The target is an ester cyclase, or possibly one domain of it. Its binding site is made largely of loops, bordered by helix and strand.

Target sequence: MRIVDVYAQGCNLRERVMSRSSNAAVLEGFGSAVNTDHLGELEEYVAPDSVDHDPAPGQVPGPEGYEEMFATMRRAFPDLHVEVEHVMATDDEIAFSYTITGTHLGELMGHGPTGKTVSYRGMQISRFADGKMVERWGSSDELGMLRQLGLA

Starting design, a 94-residue minibinder: SRERRRRIRRLQNTLQYLGAKYFVEALKEFGVTDNERRVELHAQFMALLEAWLAENGLLELEEAEVDLEATEAEIEELARDFVRRAAEADAAAQ

Backbone model:
Amino acid sequence: MRIVDVYAQGCNLRERVMSRSSNAAVLEGFGSAVNTDHLGELEEYVAPDSVDHDPAPGQVPGPEGYEEMFATMRRAFPDLHVEVEHVMATDDEIAFSYTITGTHLGELMGHGPTGKTVSYRGMQISRFADGKMVERWGSSDELGMLRQLGLA
Amino acid sequence: SRERRRRIRRLQNTLQYLGAKYFVEALKEFGVTDNERRVELHAQFMALLEAWLAENGLLELEEAEVDLEATEAEIEELARDFVRRAAEADAAAQ
């Protein structure tokens, strides 16, 4: 293997690793803001014109949409926690699975609290540009969640 | 302004979340496991928290205007103390 080949491959790999590493740090920051309820920080990680292709009902675009959505979830599950599990990344996208846990102590989809706990999985793809999340496709097991609560 | 009212609402949401989070942690710490009791105590604690926020002038402020670390610590103590007393009263009633 010639020295020139190593430098050429290393340069391209470093650029890709830095893009993936930068986007991974953004995802980690977003997750930390959610899990510590620093929802005002979401605008640091989410572009103003970001699009969620699988939005919560009534979710507006951008970081404000995520802020309100997570605030709604936290009213239902005050101990809400999102654990990222399996991750795959490209230069500009991260696909990952996650598990959501919480205790049902507030209103959820028109239902009063049950006091029961839930644990359910979801998966999503997030696309990144210019160091911020710009698009999301995702789904979580809401039917399983409702069944665990005795609401379906 | 509209922006200020939005930032005030953000702080209110954060403080209410911290209270509810520490309340749930306290339920686990002090062994409150009955689902109906958890729901009852949560409603009582959230009412107490709202009164406490009002008494401390926190309902009209932005995050930049408060010592959030100190406020969070006070809320945690409030939640722990509330649940501890409720659990002690429940044990004494048995």

Every structure here is predicted and every binding outcome is computed, with nothing measured. At the start, the binder's first helix runs past the target's Glu64, Glu67, Asp37 and Arg74 to Pro78 and Asp79. Its second helix meets the target's Leu105, Pro113 and Gly115. This design is the initial running best.

The first mutant changes arginine 10 to lysine. In the binder's first helix, Arg10 lies against target Glu67 and forms a salt bridge with it. The mutation is expected to leave affinity for the target about intact. Lys10 keeps the positive charge but finds no lasting partner, which suggests that the bridge contributes little.

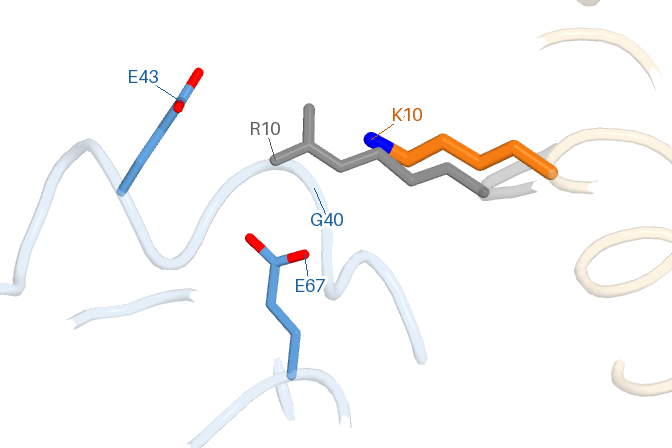
Arginine 10 to lysine, with the old side chain in gray, the new one in orange, and target Gly40, Glu43 and Glu67 in blue. Each close-up shows one of several predicted models, with close polar atoms joined by dashes; the discussion ignores those that don't recur across predictions.

Next is phenylalanine 23 to tryptophan, at a first-helix position that only grazes target Leu105. In the prediction, this seems to hurt binding. Trp23 rests more fully on Leu105, so the contacts do not explain the loss. The larger ring may be harder to accommodate.

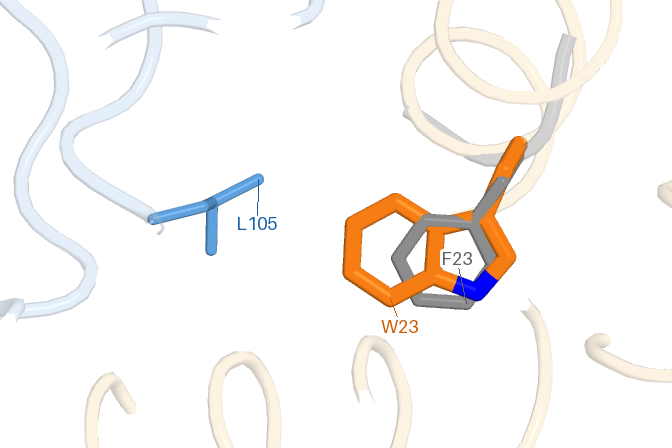
Phenylalanine 23 to tryptophan beside target Leu105, with the old binder laid onto the new pose.

Arginine 10 to glycine removes the side chain that pairs with target Glu67. This variant is predicted to keep roughly the affinity of the running best. The Gly10 backbone hydrogen-bonds to target His38, binder Arg6 pairs with target Glu43, and binder Asn13 engages target Asp37. Meanwhile, binder Tyr17 leaves Asp37, and binder His42 loses its hydrogen bond to target Leu105. These changes may offset each other, and the starting design stays.

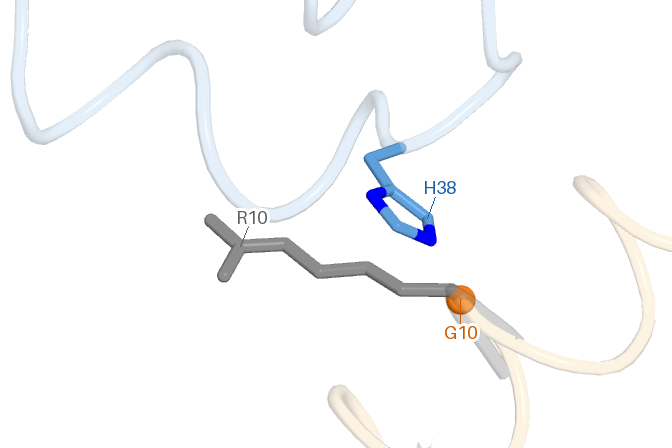
Arginine 10 to glycine near target His38, with the old binder laid onto the new pose.

Arginine 6 to lysine comes together with valine 39 to arginine. Binder Arg6 forms a salt bridge with target Glu64, while Val39, in the second helix, sits against target Pro113. Following these mutations, the complex shows severely impaired predicted binding, and the binder cannot be placed reliably. A long, charged side chain at a small nonpolar contact is the likelier cause, but neither mutation is tested alone.

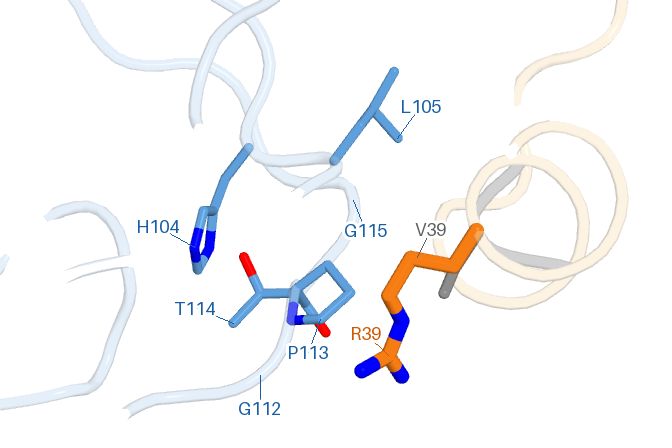
Valine 39 to arginine near target Leu105, Pro113, Thr114 and Gly115, with the variant laid onto the earlier design's pose.

Histidine 42 to valine replaces a second-helix residue that leans on target Leu105 and hydrogen-bonds to its backbone. This mutation is expected to lower affinity. Val42 still touches Leu105, but its side chain cannot form a hydrogen bond. That loss probably matters, even though binder Arg38 gains a bond to the backbone of target Gly115.

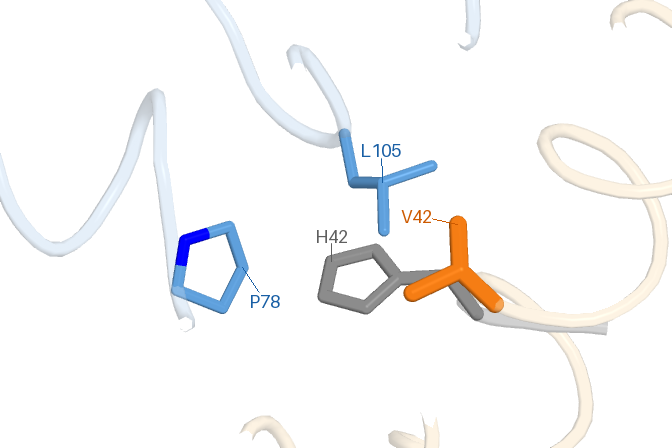
Histidine 42 to valine, with target Pro78 and Leu105.

The next mutant combines lysine 28 to alanine with asparagine 35 to isoleucine. Binder Lys28 forms a salt bridge with target Asp79, and binder Asn35 rests on target Gly115. The pair seems to hurt predicted binding badly. Ala28 has no steady partner, while Ile35 keeps the Gly115 contact. The missing salt bridge is a plausible cause, though isoleucine may share the blame.

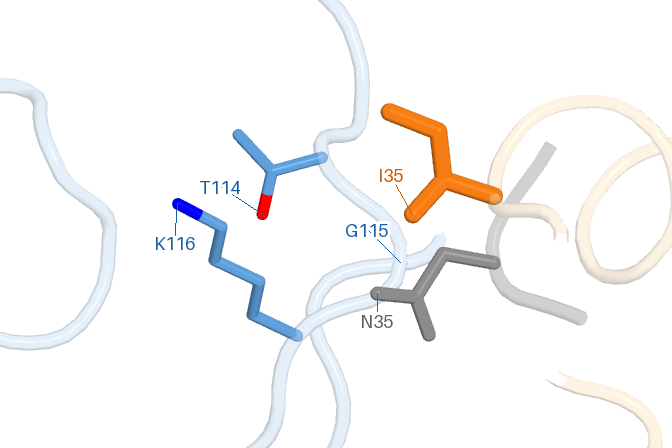
Asparagine 35 to isoleucine, with target Thr114, Gly115 and Lys116.

Leucine 18 to isoleucine and lysine 21 to arginine both fall in the first helix. Leu18 has no persistent target contact, and Lys21 just brushes target Pro78. The variant is predicted to gain affinity and becomes the running best. Ile18 lightly touches target Thr36 and Asp37, and Arg21 forms a salt bridge with Asp37 despite lying near the target's positive Arg74. Binder Thr14 also bonds to the Asp37 backbone, and binder His42 reaches Pro78. Better engagement of the Asp37 loop may explain the gain, but the credit cannot be divided between the mutations.

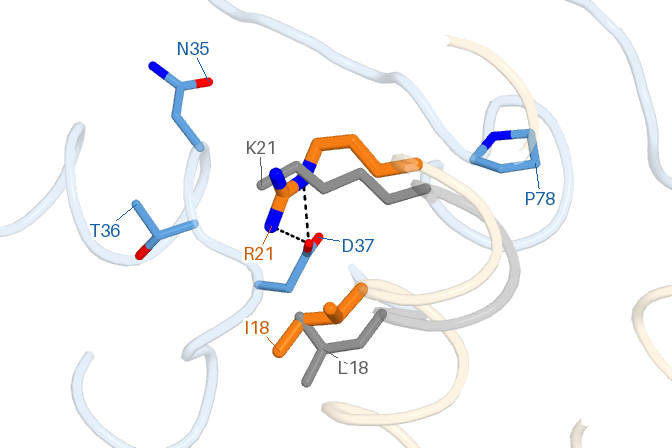
Lysine 21 to arginine and leucine 18 to isoleucine, with target Asn35, Thr36, Asp37 and Pro78.

On this background, tyrosine 17 to glycine is paired with glutamate 63 to leucine. Tyr17, in the first helix, covers target Asp37, Ala71 and Arg74, while Glu63, in a binder loop, lies near the like charge of target Glu41. Following the pair, the modelled complex shows essentially unchanged binding, and neither is kept. Gly17 hardly reaches Asp37, and Leu63 has no stable contact. Binder Val24 gains contact with target Pro78 as binder His42 loses it. The tyrosine ring may be dispensable, or relief of charge repulsion may mask its loss.

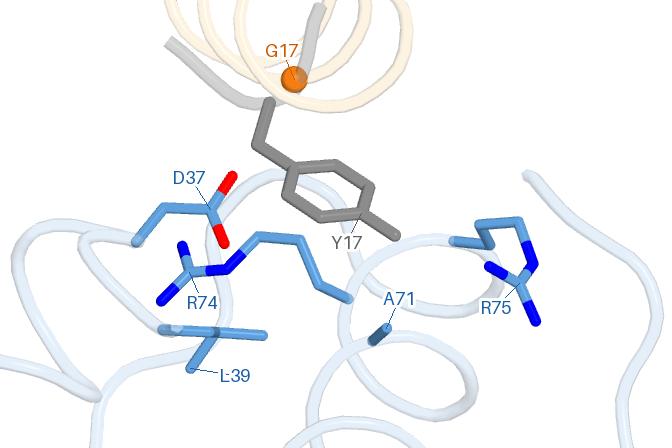
Tyrosine 17 to glycine, with target Asp37, Leu39, Ala71, Arg74 and Arg75.

Valine 24 to glutamate alters a first-helix residue that sits against target Asp79. The mutation is expected to lower affinity sharply, and no dependable binding arrangement emerges. Glutamate would put a negative charge beside Asp79, and its extra length may also fit poorly.

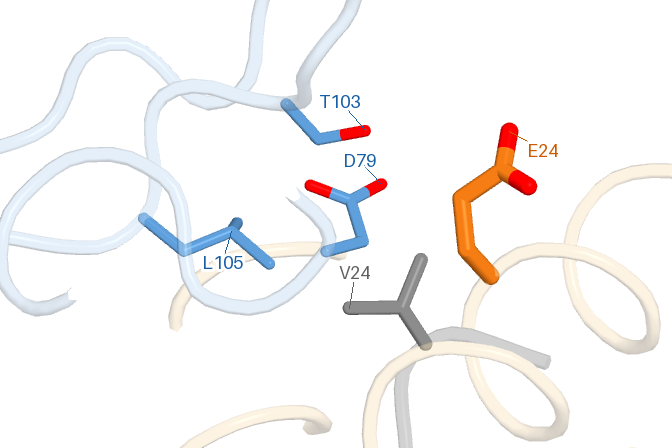
Valine 24 to glutamate, with target Asp79, Thr103 and Leu105.

Valine 24 to tyrosine places an uncharged aromatic ring at the same contact with target Asp79. This seems to hurt computed binding severely, again leaving the binder's placement uncertain. Charge alone cannot account for both results, so the position probably has room only for a compact side chain.

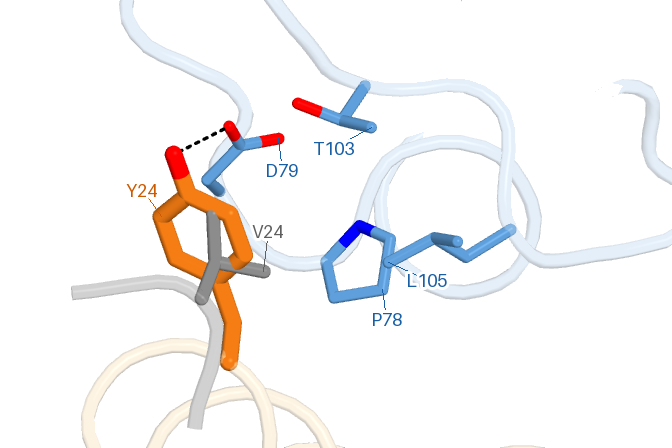
Valine 24 to tyrosine, with target Pro78, Asp79, Thr103 and Leu105.

Arginine 21 to lysine is combined with valine 39 to isoleucine. Binder Arg21 pairs with target Asp37 close to target Arg74, and binder Val39 touches target Pro113. This variant is predicted to lose affinity. Lys21 gives up the bridge and only skims target Asp79, whereas Ile39 spreads across target Pro113, Thr114 and Gly115. The result fits a useful role for Arg21, although crowding by isoleucine cannot be excluded.

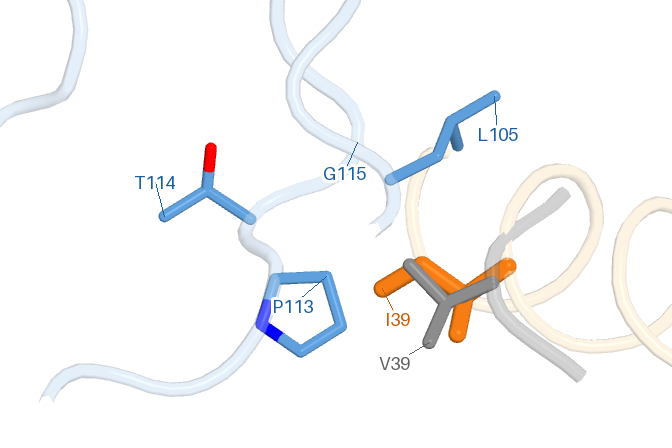
Valine 39 to isoleucine, with target Leu105, Pro113, Thr114 and Gly115.

Tyrosine 17 to glutamine swaps the ring lying over target Asp37, Ala71 and Arg74 for a flexible amide. Following this mutation, the complex shows improved predicted binding, and the mutant becomes the running best. Gln17 lies along Arg74 and hydrogen-bonds to its backbone. Binder Phe23 settles onto target Leu105 and binder Val24 onto target Pro78, while binder Arg10 and Thr14 release target Glu67 and Asp37, respectively. Since the glycine-containing mutant brings no gain, the benefit probably comes from the new hydrogen bond and seating, beyond simply removing the ring.

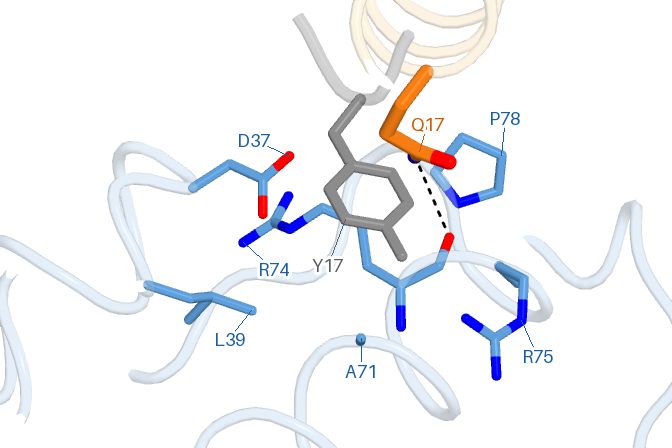
Tyrosine 17 to glutamine, with target Asp37, Ala71, Arg74 and Pro78 among the residues drawn.

Asparagine 35 to proline changes a second-helix residue that now contacts target Gly115 and Lys116. This mutation in the binder is expected to raise affinity, and it is carried forward. Pro35 keeps the same partners, and binder Arg38 now also presses against Gly115. Proline restricts the backbone and is often well tolerated at the beginning of a helix, so it may steady this segment against the target strand.

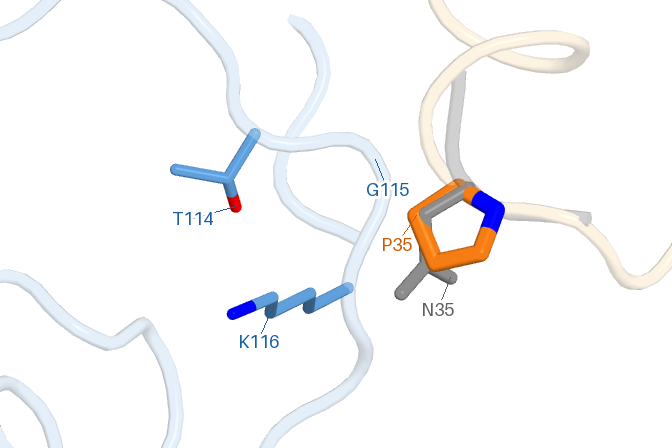
Asparagine 35 to proline, with target Thr114, Gly115 and Lys116.

Arginine 38 to leucine lies about one helical turn further on, where Arg38 rests on target Gly115 and hydrogen-bonds to its backbone. The mutation seems to hurt predicted binding greatly. Leu38 makes only glancing contact with target Leu105 and Gly115. Binder Gln17 loses its hydrogen bond, and binder Phe23 and Pro35 come away from target Leu105 and Lys116, respectively. Arginine's bond to the backbone may help position the wider interface.

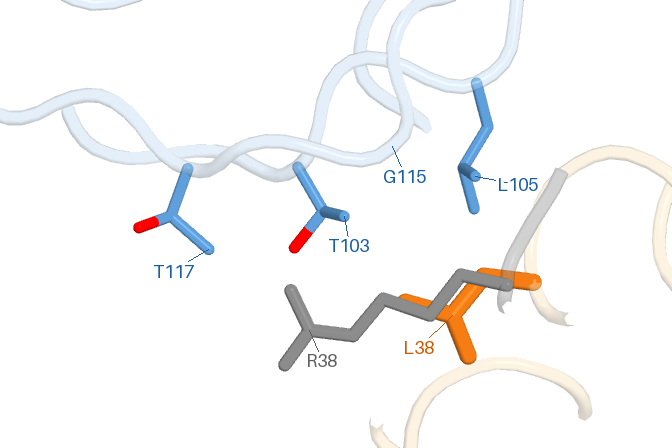
Arginine 38 to leucine, with target Thr103, Leu105, Gly115 and Thr117.

Arginine 38 to methionine offers a flexible, unbranched side chain in place of the one bonded to target Gly115. This variant is predicted to lose much of its affinity. Met38 scarcely meets target Leu105 and Gly115, the binder shifts, and the same supporting contacts disappear as with leucine. Neither replacement has a side chain that donates hydrogen bonds, which suggests that arginine's polar tip is the important feature.

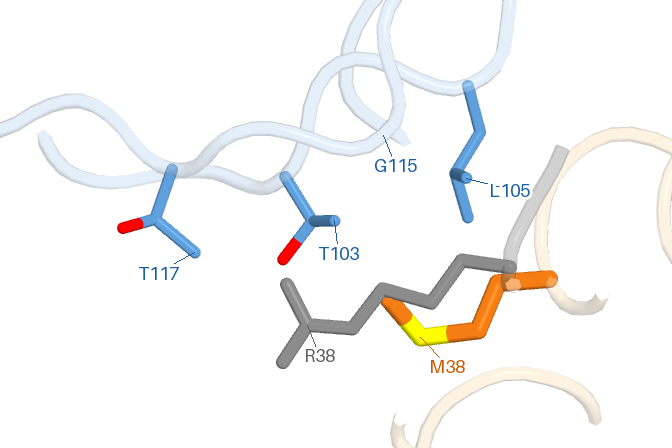
Arginine 38 to methionine, with target Thr103, Leu105, Gly115 and Thr117.

Alanine 20 to leucine enlarges a first-helix residue that sits on target Pro78. Following this mutation, the modelled complex shows strongly impaired binding. Leu20 still meets Pro78, but binder Gln17 loses its bond to target Arg74, binder Phe23 leaves target Leu105, and binder Val24 leaves Pro78. The added bulk probably props the helix away from the surface.

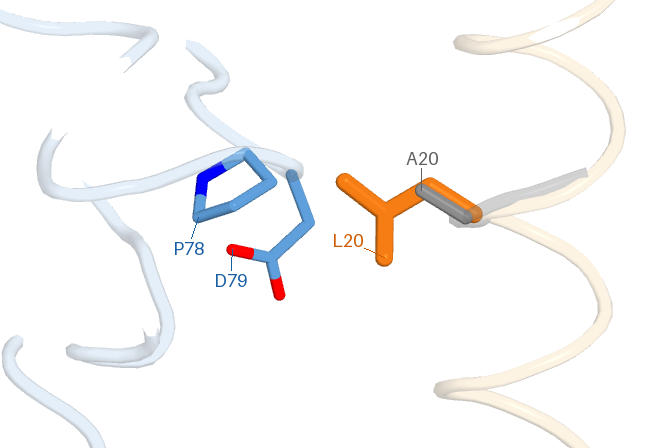
Alanine 20 to leucine near target Pro78 and Asp79, with the old binder laid onto the new pose.

Alanine 20 to arginine comes with phenylalanine 23 to leucine, replacing the binder residues that rest on target Pro78 and Leu105, respectively. Together they are expected to lower affinity. Arg20 retains the Pro78 contact, while Leu23 makes no lasting contact. Either extra bulk at position 20 or shorter reach at position 23 could be responsible.

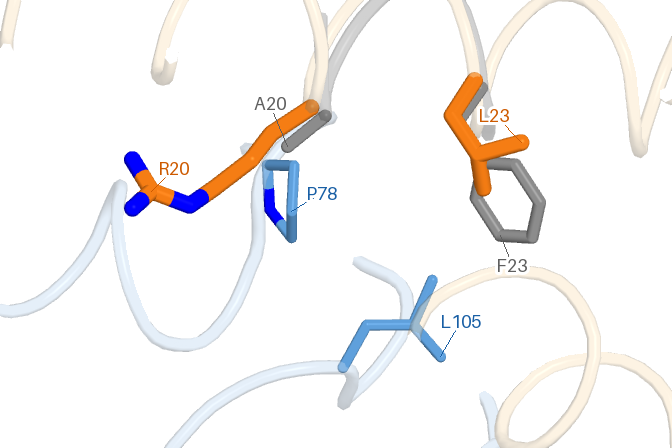
Alanine 20 to arginine and phenylalanine 23 to leucine, with target Pro78 and Leu105.

The best design overall carries tyrosine 17 to glutamine, leucine 18 to isoleucine, lysine 21 to arginine and asparagine 35 to proline. Its predicted binding is far better than that of the start, and its interface is modelled with confidence.

Final sequence: SRERRRRIRRLQNTLQQIGARYFVEALKEFGVTDPERRVELHAQFMALLEAWLAENGLLELEEAEVDLEATEAEIEELARDFVRRAAEADAAAQ

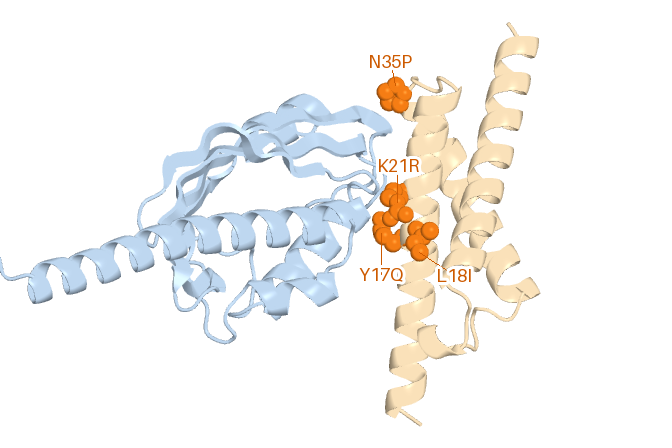
The whole final complex, with the target in pale blue, the binder in pale orange, and side chains that differ from the start as orange spheres.

The predictions favor a binder whose first helix lies close against target Arg74, Pro78 and Asp79. That means glutamine at binder position 17 to hydrogen-bond to the Arg74 backbone, a small alanine at 20, a compact valine at 24, and phenylalanine at 23 against target Leu105. Binder Lys28, paired with Asp79, and the combination of Ile18 and Arg21 also appear preferable, though the evidence comes from double mutants, and neither Ile18 nor Arg21 is among the final design's steady contacts.

On the second helix, the predictions favor proline at 35, valine at 39 against target Pro113, and side chains that hydrogen-bond to the target's backbone: Arg38 to Gly115 and His42 to Leu105. The salt bridge from binder Arg10 appears optional. The changes to avoid are added bulk at binder positions 20 and 24, negative charge beside target Asp79, tryptophan at binder position 23, and nonpolar replacements for the binder's Arg38 or His42.